A proline in a surface loop of 7-carboxy-7-deazaguanine synthase from Chlorobaculum tepidum lay in the middle of the site addressed by a 78-residue minibinder. Aromatic and other nonpolar side chains lay to one side of it, and charged ones to the other. Every structure and outcome described here came from a structure prediction model, not from measurement, and real binding may differ.

Target sequence: MSTEAPLNISEIFYSIQGESSFAGWPCAFVRLAGCGHGCRYCDTTYAEEPGTAMTIDEIMHRVLAFDAPCVEVTGGEPLLQSGTFGLLSALCDRHPVVLLETGGFLPVDRVDPRVHAIIDIKAPSSGVMEHNCAANFTLALNEPERFEFKIVVASEADYLWAKSYIAGHGILGKCSIIFGPVFGQLEPRLLAEWMLRDRLPVRMQLQLHKYIWNPDARGV

Starting binder sequence: MSEAFLEASRAFLRENRGNPKAIREFRKAYRKLWATGSFSGFFEELRNASPEVREGFLAFLSEFADPEEFERLLKLLR

Computed backbone of the complex, before any changes:
């Protein structure tokens, strides 16, 4: 019997889902420690702090206690830990709604197909645009109901880039895509005006939890 | 009721591990239950699901629910 290494966990908590098609729903969150991407406007940089080692069984025990309608695995970057794939499958055996939020730099092809994945696409102002994993777009085009793409933009330059990027990869009009403004940097009104001007067929979303809680709050 | 429903749900989720379409159909019914607090809403969505999902879940529900509970829930499919 192989011994599966424990996962490094930043926090496990119960809150309101702030993003995606599941925004507004109560949700249990499992935040894995460690990211290493260096995104300029990452709002979870505290996930780079040392985590707590937990087995999948220990994580499941904590999560099941919330009796939540959905569960999200996030981080840092949860796909950096190989145990995440098994955690996701274990969660899917117990919960009809299991979400994965990932930075978009790692392939998602090994993620349990029952998972609904929210994949970031990093705009140029993030400083990490060159790391976007284009292989994920091929998978999403074959199974569009499994995936959502989220693009947070800091400027009109980011917005124009994002429009061209999603069209160029063939996902515009084919996959679920959400644009959002970088909180505190881009006024939501401007993003809305650009999307309406261009009649862009994507959804706009604010990060709901940033308005419900203190933007710097942890465990929410 | 929640115990039998919970056990049936978990059995269904495991049985359909390789069938994400079935999981999404069940998820739709589950979200309706959550949104309305009502099993009537859940069974309305289940009625409209594929026979694979509807009959598959009902088989598990019949396994975990006692006969009186199962008959009561079946009336909601009318």
């Amino acid at each position: 019997m192989s011994t599966e290494a424990p996962l490094n966990i930043s926090e496990i908590f119960y809150s309101i889902q702030g993003e995606s098609s599941f925004a507004g729903w109560p949700c249990a969150f499992v935040r894995l420690a460690g990211c290493g991407h260096g995104c300029r406007y990452c709002d979870t940089t505290y996930a780079e702090e040392p985590g707590t080692a937990m087995t999948i069984d220990e994580i499941m025990h904590r999560v099941l206690a919330f009796d939540a309608p959905c569960v999200e695995v996030t981080g840092g970057e949860p796909l950096l830990q190989s145990g995440t794939f098994g955690l996701l499958s274990a969660l899917c055996d117990r919960h009809p709604v299991v979400l994965l939020e990932t930075g978009g730099f790692l392939p998602v092809d090994r993620v349990d197909p029952r998972v609904h994945a929210i994949i970031d696409i990093k705009a140029p102002s993030s400083g990490v645009m060159e790391h976007n994993c284009a292989a994920n777009f091929t998978l999403a085009l074959n199974e569009p109901e499994r995936f959502e793409f989220k693009i947070v933009v800091a400027s009109e330059a980011d917005y124009l880039w994002a429009k061209s990027y999603i069209a160029g990869h063939g996902i515009l009009g084919k996959c679920s895509i959400i644009f959002g403004p970088v909180f505190g940097q881009l006024e939501p009104r401007l993003l809305a005006e650009w999307m309406l001007r261009d009649r862009l067929p994507v959804r706009m979303q604010l990060q709901l939890h940033k308005y419900i809680w203190n933007p710097d709050a942890r465990g929410v | 009721m929640s115990e039998a429903f919970l056990e049936a749900s978990r059995a269904f989720l495991r049985e359909n591990r390789g069938n994400p379409k079935a999981i999404r159909e069940f998820r739709k019914a589950y979200r309706k239950l959550w949104a309305t607090g009502s099993f009537s809403g859940f069974f309305e969505e289940l009625r409209n699901a594929s026979p694979e999902v509807r009959e598959g879940f009902l088989a598990f529900l019949s396994e975990f629910a006692d006969p009186e509970e199962f008959e009561r829930l079946l009336k909601l499919l009318r």

The binder faced that proline, target Pro96, and its surroundings with its first two helices and the loop between them. Each trial was made on the best design so far, called the current lead, and compared with it.

The first trial put arginine in place of Leu6, a residue of the binder's first helix with no steady target contact. Predicted affinity roughly matched that of the starting design, which remained the current lead. Arg6 formed a salt bridge with target Asp67, but contacts shifted elsewhere, and binder Leu13 lost its backbone hydrogen bond to target Arg114. The gains and losses may have cancelled.

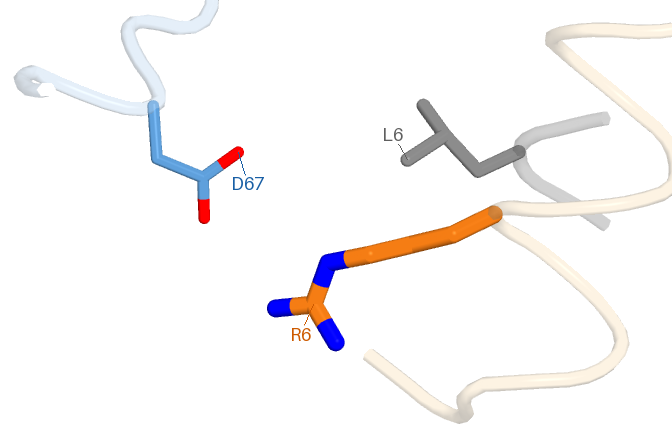
Arginine (orange) in place of Leu6 (gray), with target Asp67 (blue). The close-ups each come from a single predicted structure, whose polar contacts are dashed; only those that persist from model to model count as bonds in the text.

The second trial combined lysine in place of Arg14, which lay against target Asp93, with glutamine in place of Phe26, which rested on target Pro96 from the second helix. Predicted affinity went down sharply, and the pair was dropped. The model could no longer place the binder with confidence. Losing an aromatic ring against the proline was a plausible cause, but this trial could not separate the two replacements.

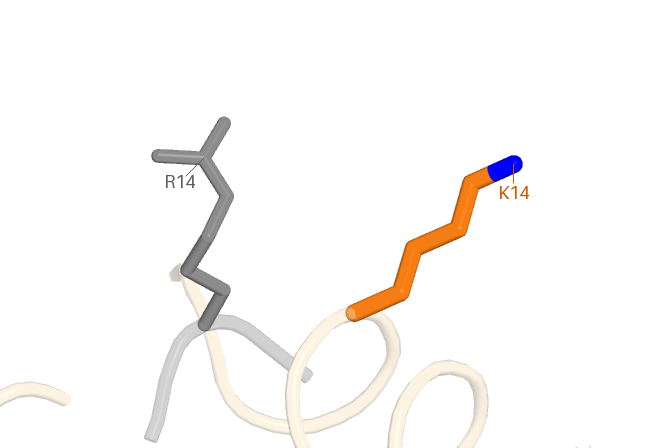
Lysine in place of Arg14, with no target residue near enough to be drawn.

Next came serine in place of Tyr30 and tyrosine in place of Arg31, both in the second helix. Tyr30 had touched target Pro69 and Pro96, while Arg31 had lain against target Phe22 and hydrogen-bonded to the backbone of Ser21. Introducing the pair was predicted to lower binding, so it was not kept. Ser30 reached only Pro96, and Tyr31 settled against target Trp25. Binder Phe26 also left Pro96, and binder Arg27 lost its hydrogen bond to the backbone of target Arg114. Thinner coverage of the prolines may have contributed.

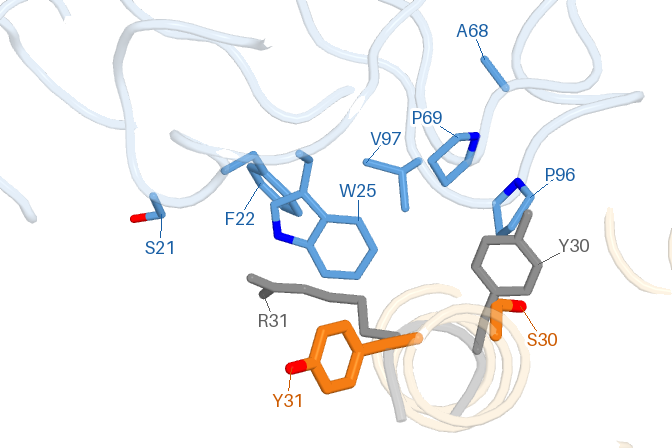
Serine in place of Tyr30 and tyrosine in place of Arg31, with target Ser21, Phe22, Trp25, Pro69 and Pro96.

The fourth trial tested lysine in place of Arg14 alone, changing the first-helix side chain that leaned on target Asp93. Computed affinity fell relative to the current lead, and arginine stayed. Lys14 made no steady contact, and neighbouring Leu13 lost both its packing on Asp93 and its backbone hydrogen bond to target Arg114. Since the positive charge was preserved, arginine's reach and flat guanidinium group probably mattered. The loss was smaller than in the second trial, suggesting that glutamine at binder position 26 had done additional harm there.

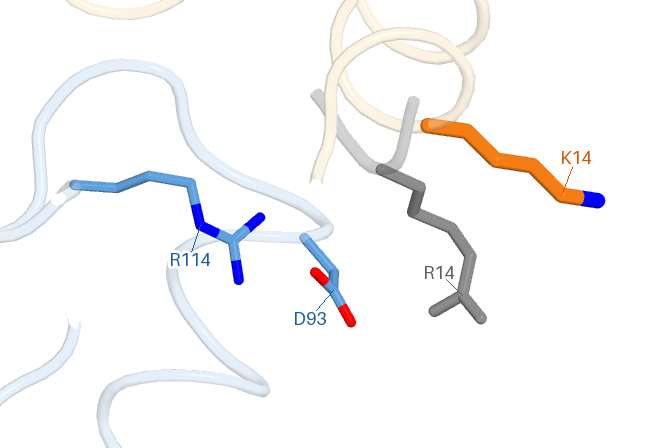
Lysine in place of Arg14, with target Asp93 and Arg114.

The fifth trial paired serine in place of Arg10 with leucine in place of Pro20. In the first helix, Arg10 had pressed against the similarly charged target Arg94, and at the start of the second, Pro20 had touched target Pro113. Binding was expected to be stronger than the current lead's, and both replacements were carried forward. Ser10 hydrogen-bonded to the backbone of target Asp93, while Leu20 spanned Pro113 and Arg114. Relief of charge repulsion and broader nonpolar packing could each have helped, and neither was tested alone.

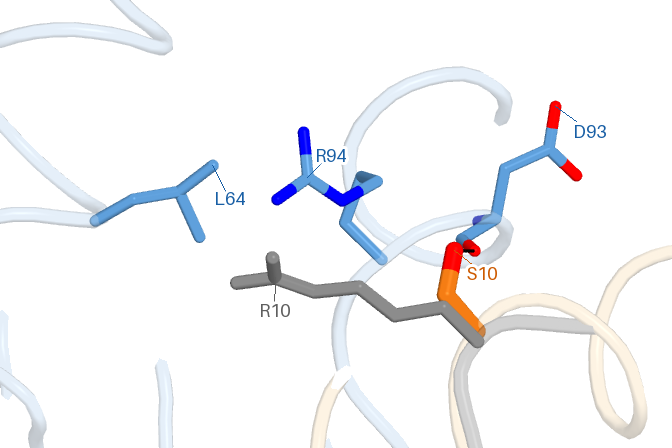
Serine in place of Arg10, with target Leu64, Asp93 and Arg94.

The sixth trial put phenylalanine in place of Arg27, which reached from the middle of the second helix to touch target Val97 and hydrogen-bond to the backbones of Pro96 and Arg114. Predicted affinity decreased greatly relative to the current lead, and the variant was set aside. No reliable arrangement of the complex emerged. Arginine can donate hydrogen bonds to several backbone carbonyls at once, whereas a phenyl ring offers them no such partner, so the replacement probably removed an anchor.

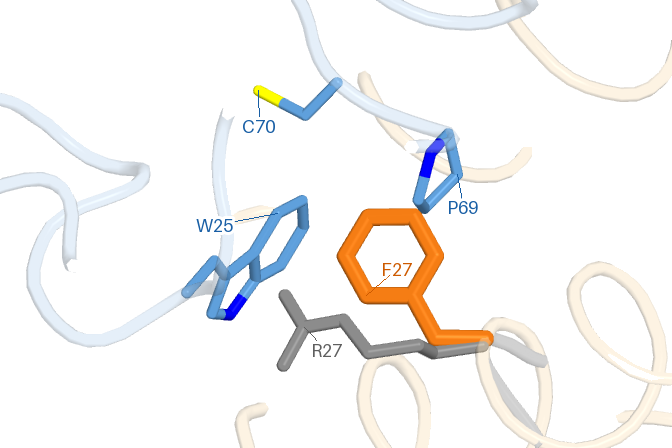
Phenylalanine in place of Arg27, with the two binders overlaid and target Trp25, Pro69 and Cys70 drawn.

In the first helix, the seventh trial brought tyrosine in place of Leu13 and tryptophan in place of Arg14. Leu13 had nestled among target Asp93, His95 and Pro96 and made its backbone hydrogen bond to Arg114, while Arg14 had touched Asp93. Modelled affinity went down steeply, and neither replacement was kept. The binder's position became uncertain. Two bulky rings may have been too much for a closely fitted surface, although losing Arg14 had already appeared costly by itself.

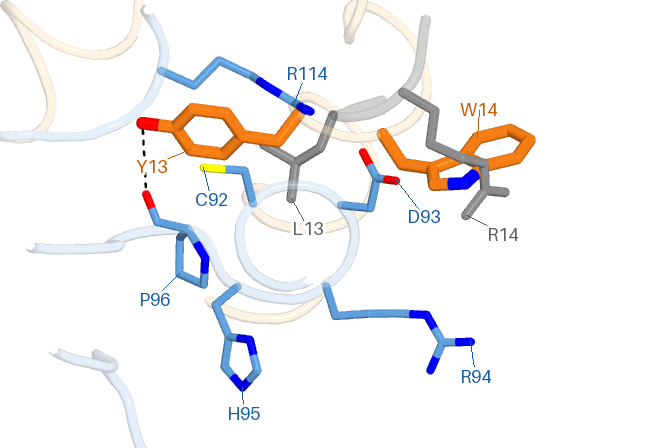
Tyrosine in place of Leu13 and tryptophan in place of Arg14, with target Cys92 through Pro96 and Arg114.

The eighth trial again put arginine in place of Leu6, which still had no steady contact, this time in the binder carrying Ser10 and Leu20. Introducing it was predicted to raise binding, and the variant became the current lead. Arg6 only grazed target Asp67, and binder Ser10 lost its hydrogen bond to the backbone of target Asp93, so the contacts did not explain the gain. One possibility was that a positive charge near Asp67 became more useful once the binder's own Arg10, a helical turn away, was gone. The same replacement can fare differently when its neighbours change.

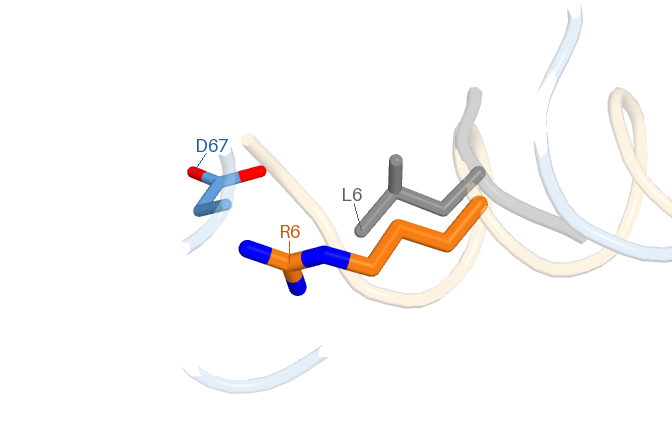
Arginine in place of Leu6, with target Asp67.

The ninth trial tested serine in place of Tyr30 alone. In the current lead, this tyrosine lay against target Pro69, His95, Pro96 and Val97, and hydrogen-bonded to His95 and the backbone of Ala68. Computed affinity fell far below the current lead's, and tyrosine was retained. Ser30 kept only the contact with Pro96. Although serine also bears a hydroxyl, it was probably too short to fill the space between these target loops.

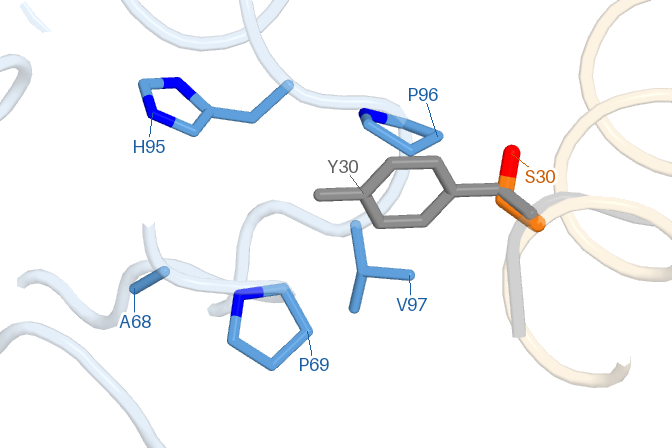
Serine in place of Tyr30, with target Ala68, Pro69, His95, Pro96 and Val97.

The tenth trial put glutamate in place of Arg17, a binder loop residue that formed a salt bridge with target Asp93 while lying against the positively charged target Arg114. Binding was expected to be much weaker than the current lead's, and the replacement was rejected. Glu17 gained a salt bridge with Arg114 but brought a negative charge close to Asp93, and binder Leu20 shifted from target Pro113 and Arg114 to Arg146. The repulsion and the disturbed packing apparently outweighed the new ion pair.

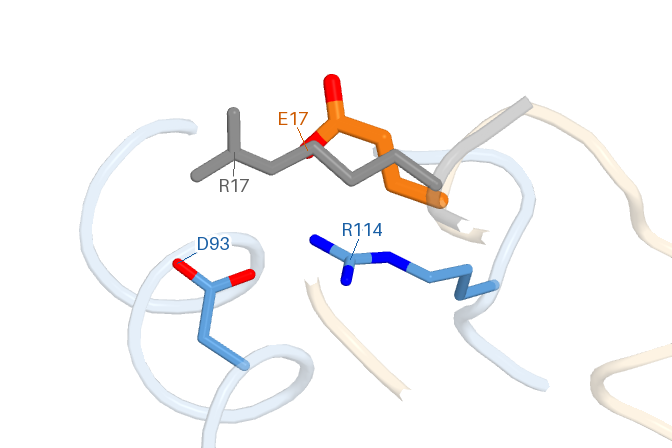
Glutamate in place of Arg17, with target Asp93 and Arg114.

Methionine in place of Arg31 followed, at a second-helix position that by then touched only target Phe22. Predicted affinity increased relative to the current lead, and Met31 was carried forward with Arg6, Ser10 and Leu20. It contacted target Phe22, Trp25 and Val97 together. A flexible, uncharged side chain likely suited this hydrophobic patch because it could mould itself to the rings without the cost of burying a charge.

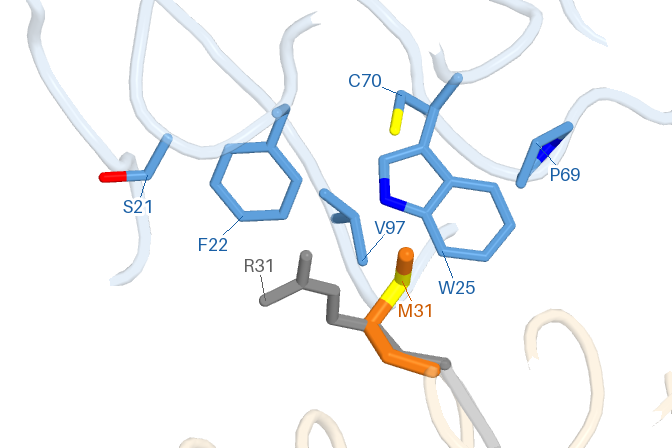
Methionine in place of Arg31, with target residues including Phe22, Trp25 and Val97.

The twelfth trial put tyrosine in place of Leu20, which rested on target Pro113 and Arg114. Predicted affinity stayed about the same, so leucine remained. Tyr20 kept Pro113 and exchanged Arg114 for target Glu143 and Arg146, while binder Tyr30 lost its hydrogen bonds to target Ala68 and His95. This edge of the site seemed to have room for a larger side chain without rewarding it.

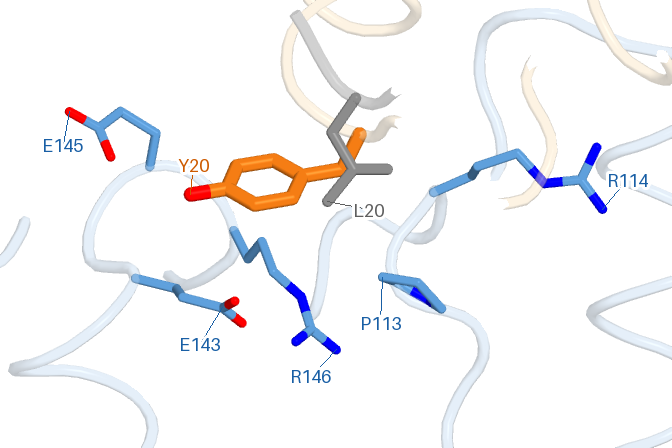
Tyrosine in place of Leu20, with target Pro113, Arg114, Glu143, Glu145 and Arg146.

The thirteenth trial put alanine in place of Leu33, a second-helix residue with no lasting target contact. Introducing it was predicted to leave binding intact, and the current lead was unchanged. Ala33 made no steady contact either. Even on a helix that faced the target, side-chain size appeared to matter little at a position outside the contact surface.

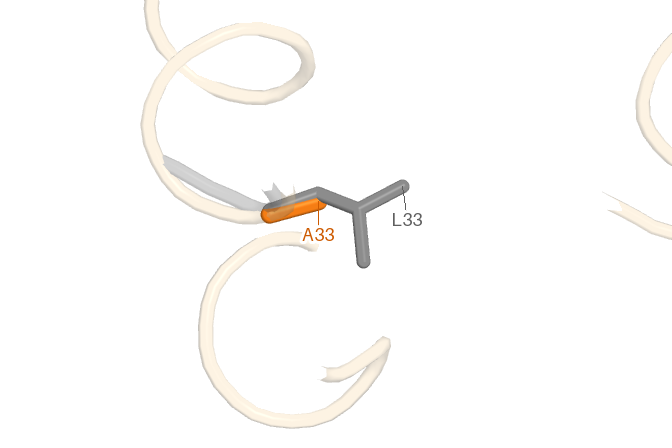
Alanine in place of Leu33, with no target residue near enough to be drawn.

The fourteenth trial reversed two charges, with glutamate in place of Arg47 in the third helix and lysine in place of Glu71 in the fifth. Neither original residue had steadily touched the target. Computed affinity stayed level, and the pair was not adopted. The new side chains also stayed clear of the target, presumably too far away for their charges to count.

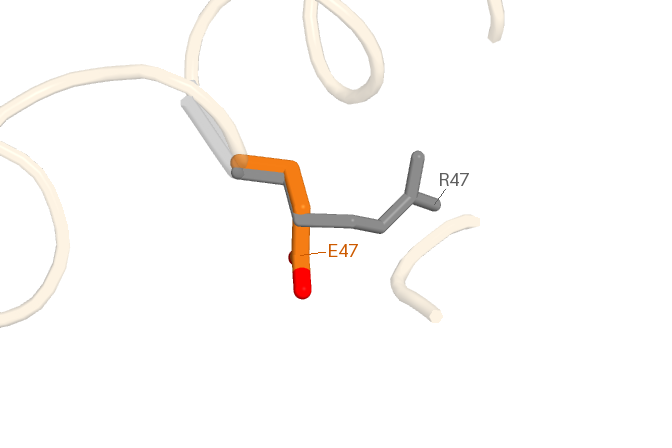
Glutamate in place of Arg47, with no target residue close enough to appear.

The fifteenth trial put methionine in place of Tyr30, whose side chain lay among target Pro69, His95, Pro96 and Val97 and hydrogen-bonded to Ala68 and His95. Binding was expected to be slightly weaker than the current lead's, and tyrosine stayed. Met30 touched only Pro96, and binder Phe26 lost its contact with that proline. Serine had kept the same contact and fared much worse, so contacts alone did not account for the difference. Methionine's greater nonpolar bulk may have partly stood in for the ring, though the binder had also acquired Met31 in the meantime.

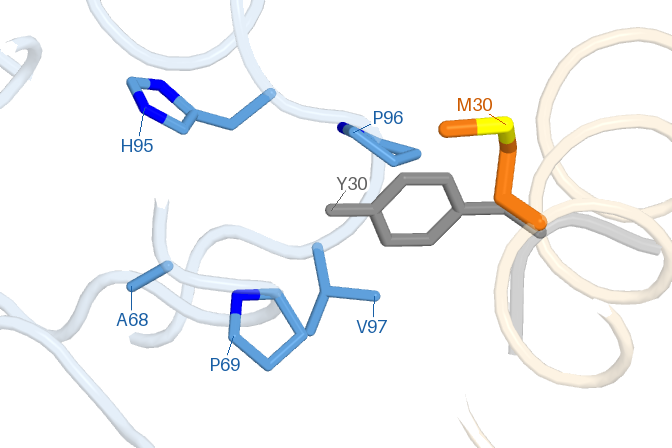
Methionine in place of Tyr30, with target Ala68, Pro69, His95, Pro96 and Val97.

The sixteenth trial combined arginine in place of Ser9, which had no steady contact from the first helix, with glutamine in place of Ile23, which touched target Arg114 from the second. Predicted affinity approximately matched the current lead's, and neither was retained. Arg9 hydrogen-bonded to the backbone of target Arg94 and reached Pro96, and Gln23 still lay against Arg114. Binder Leu13, however, lost its backbone hydrogen bond to Arg114, which may have offset the additions.

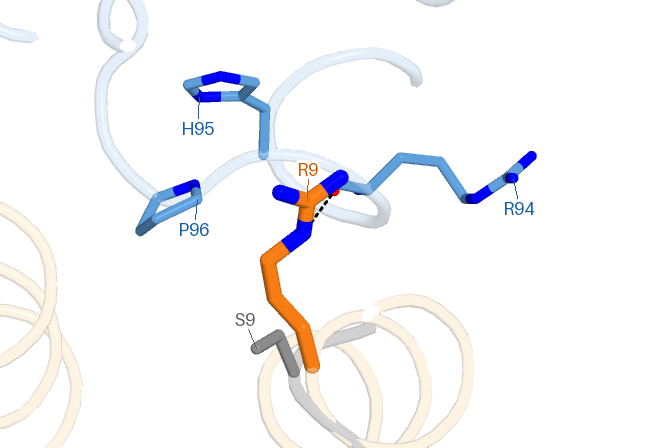
Arginine in place of Ser9, with target Arg94, His95 and Pro96.

The seventeenth trial put glutamine in place of Arg17, the loop residue that paired with target Asp93 and rested on target Arg114. Modelled affinity stayed about the same, and the current lead kept its arginine. Gln17 preserved the packing on Arg114 while giving up both the salt bridge and the like-charge repulsion, which may have balanced out. This suggested that glutamate's large predicted penalty had come more from adding a negative charge than from losing the salt bridge.

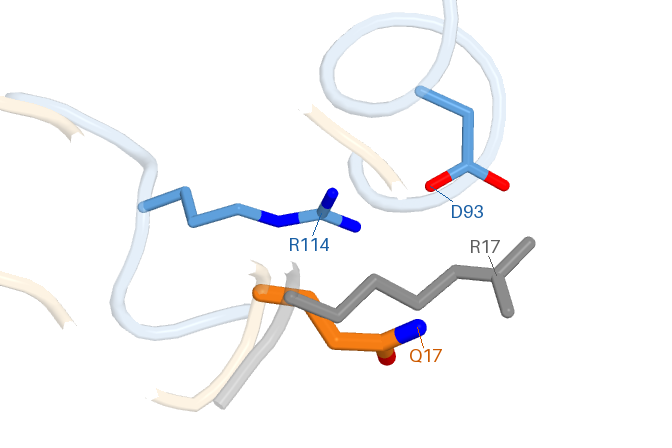
Glutamine in place of Arg17, with target Asp93 and Arg114.

The best design overall came from the eleventh trial, with arginine in place of Leu6, serine in place of Arg10, leucine in place of Pro20 and methionine in place of Arg31. It was predicted to bind far better than the starting design, and its interface was modelled with confidence.

Final binder sequence: MSEAFREASSAFLRENRGNLKAIREFRKAYMKLWATGSFSGFFEELRNASPEVREGFLAFLSEFADPEEFERLLKLLR

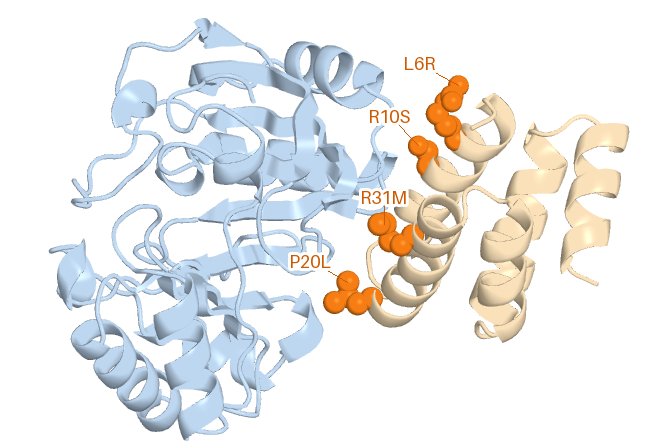
The whole final complex, with the target in pale blue, the binder in pale orange and the side chains that differ from the start as orange spheres.

Against this target, the predictions favored a binder that closely surrounded Pro96. On the binder's second helix, that meant arginine at position 27 to hydrogen-bond to the target backbone, tyrosine at 30 to fill the space between the target's prolines, and probably phenylalanine at 26. Methionine at 31 suited the hydrophobic patch of target Phe22, Trp25 and Val97, beside binder Trp34 and Ala35, which also covered Trp25 but were never varied. On the first helix, the predictions preferred arginine to lysine at 14, next to a closely fitted Leu13. They also favored a small polar residue at 10 together with leucine at 20, where tyrosine did about as well, and arginine at 6 once that pair was present. Loop position 17 accepted either arginine or glutamine.

The predictions argued against a negative charge at binder position 17 beside target Asp93, phenylalanine at 27, a very small side chain at 30, and large aromatic rings at 13 and 14 together. Replacements away from the interface made little predicted difference, and an added salt bridge or hydrogen bond was no assurance of a gain when established contacts were lost along with it.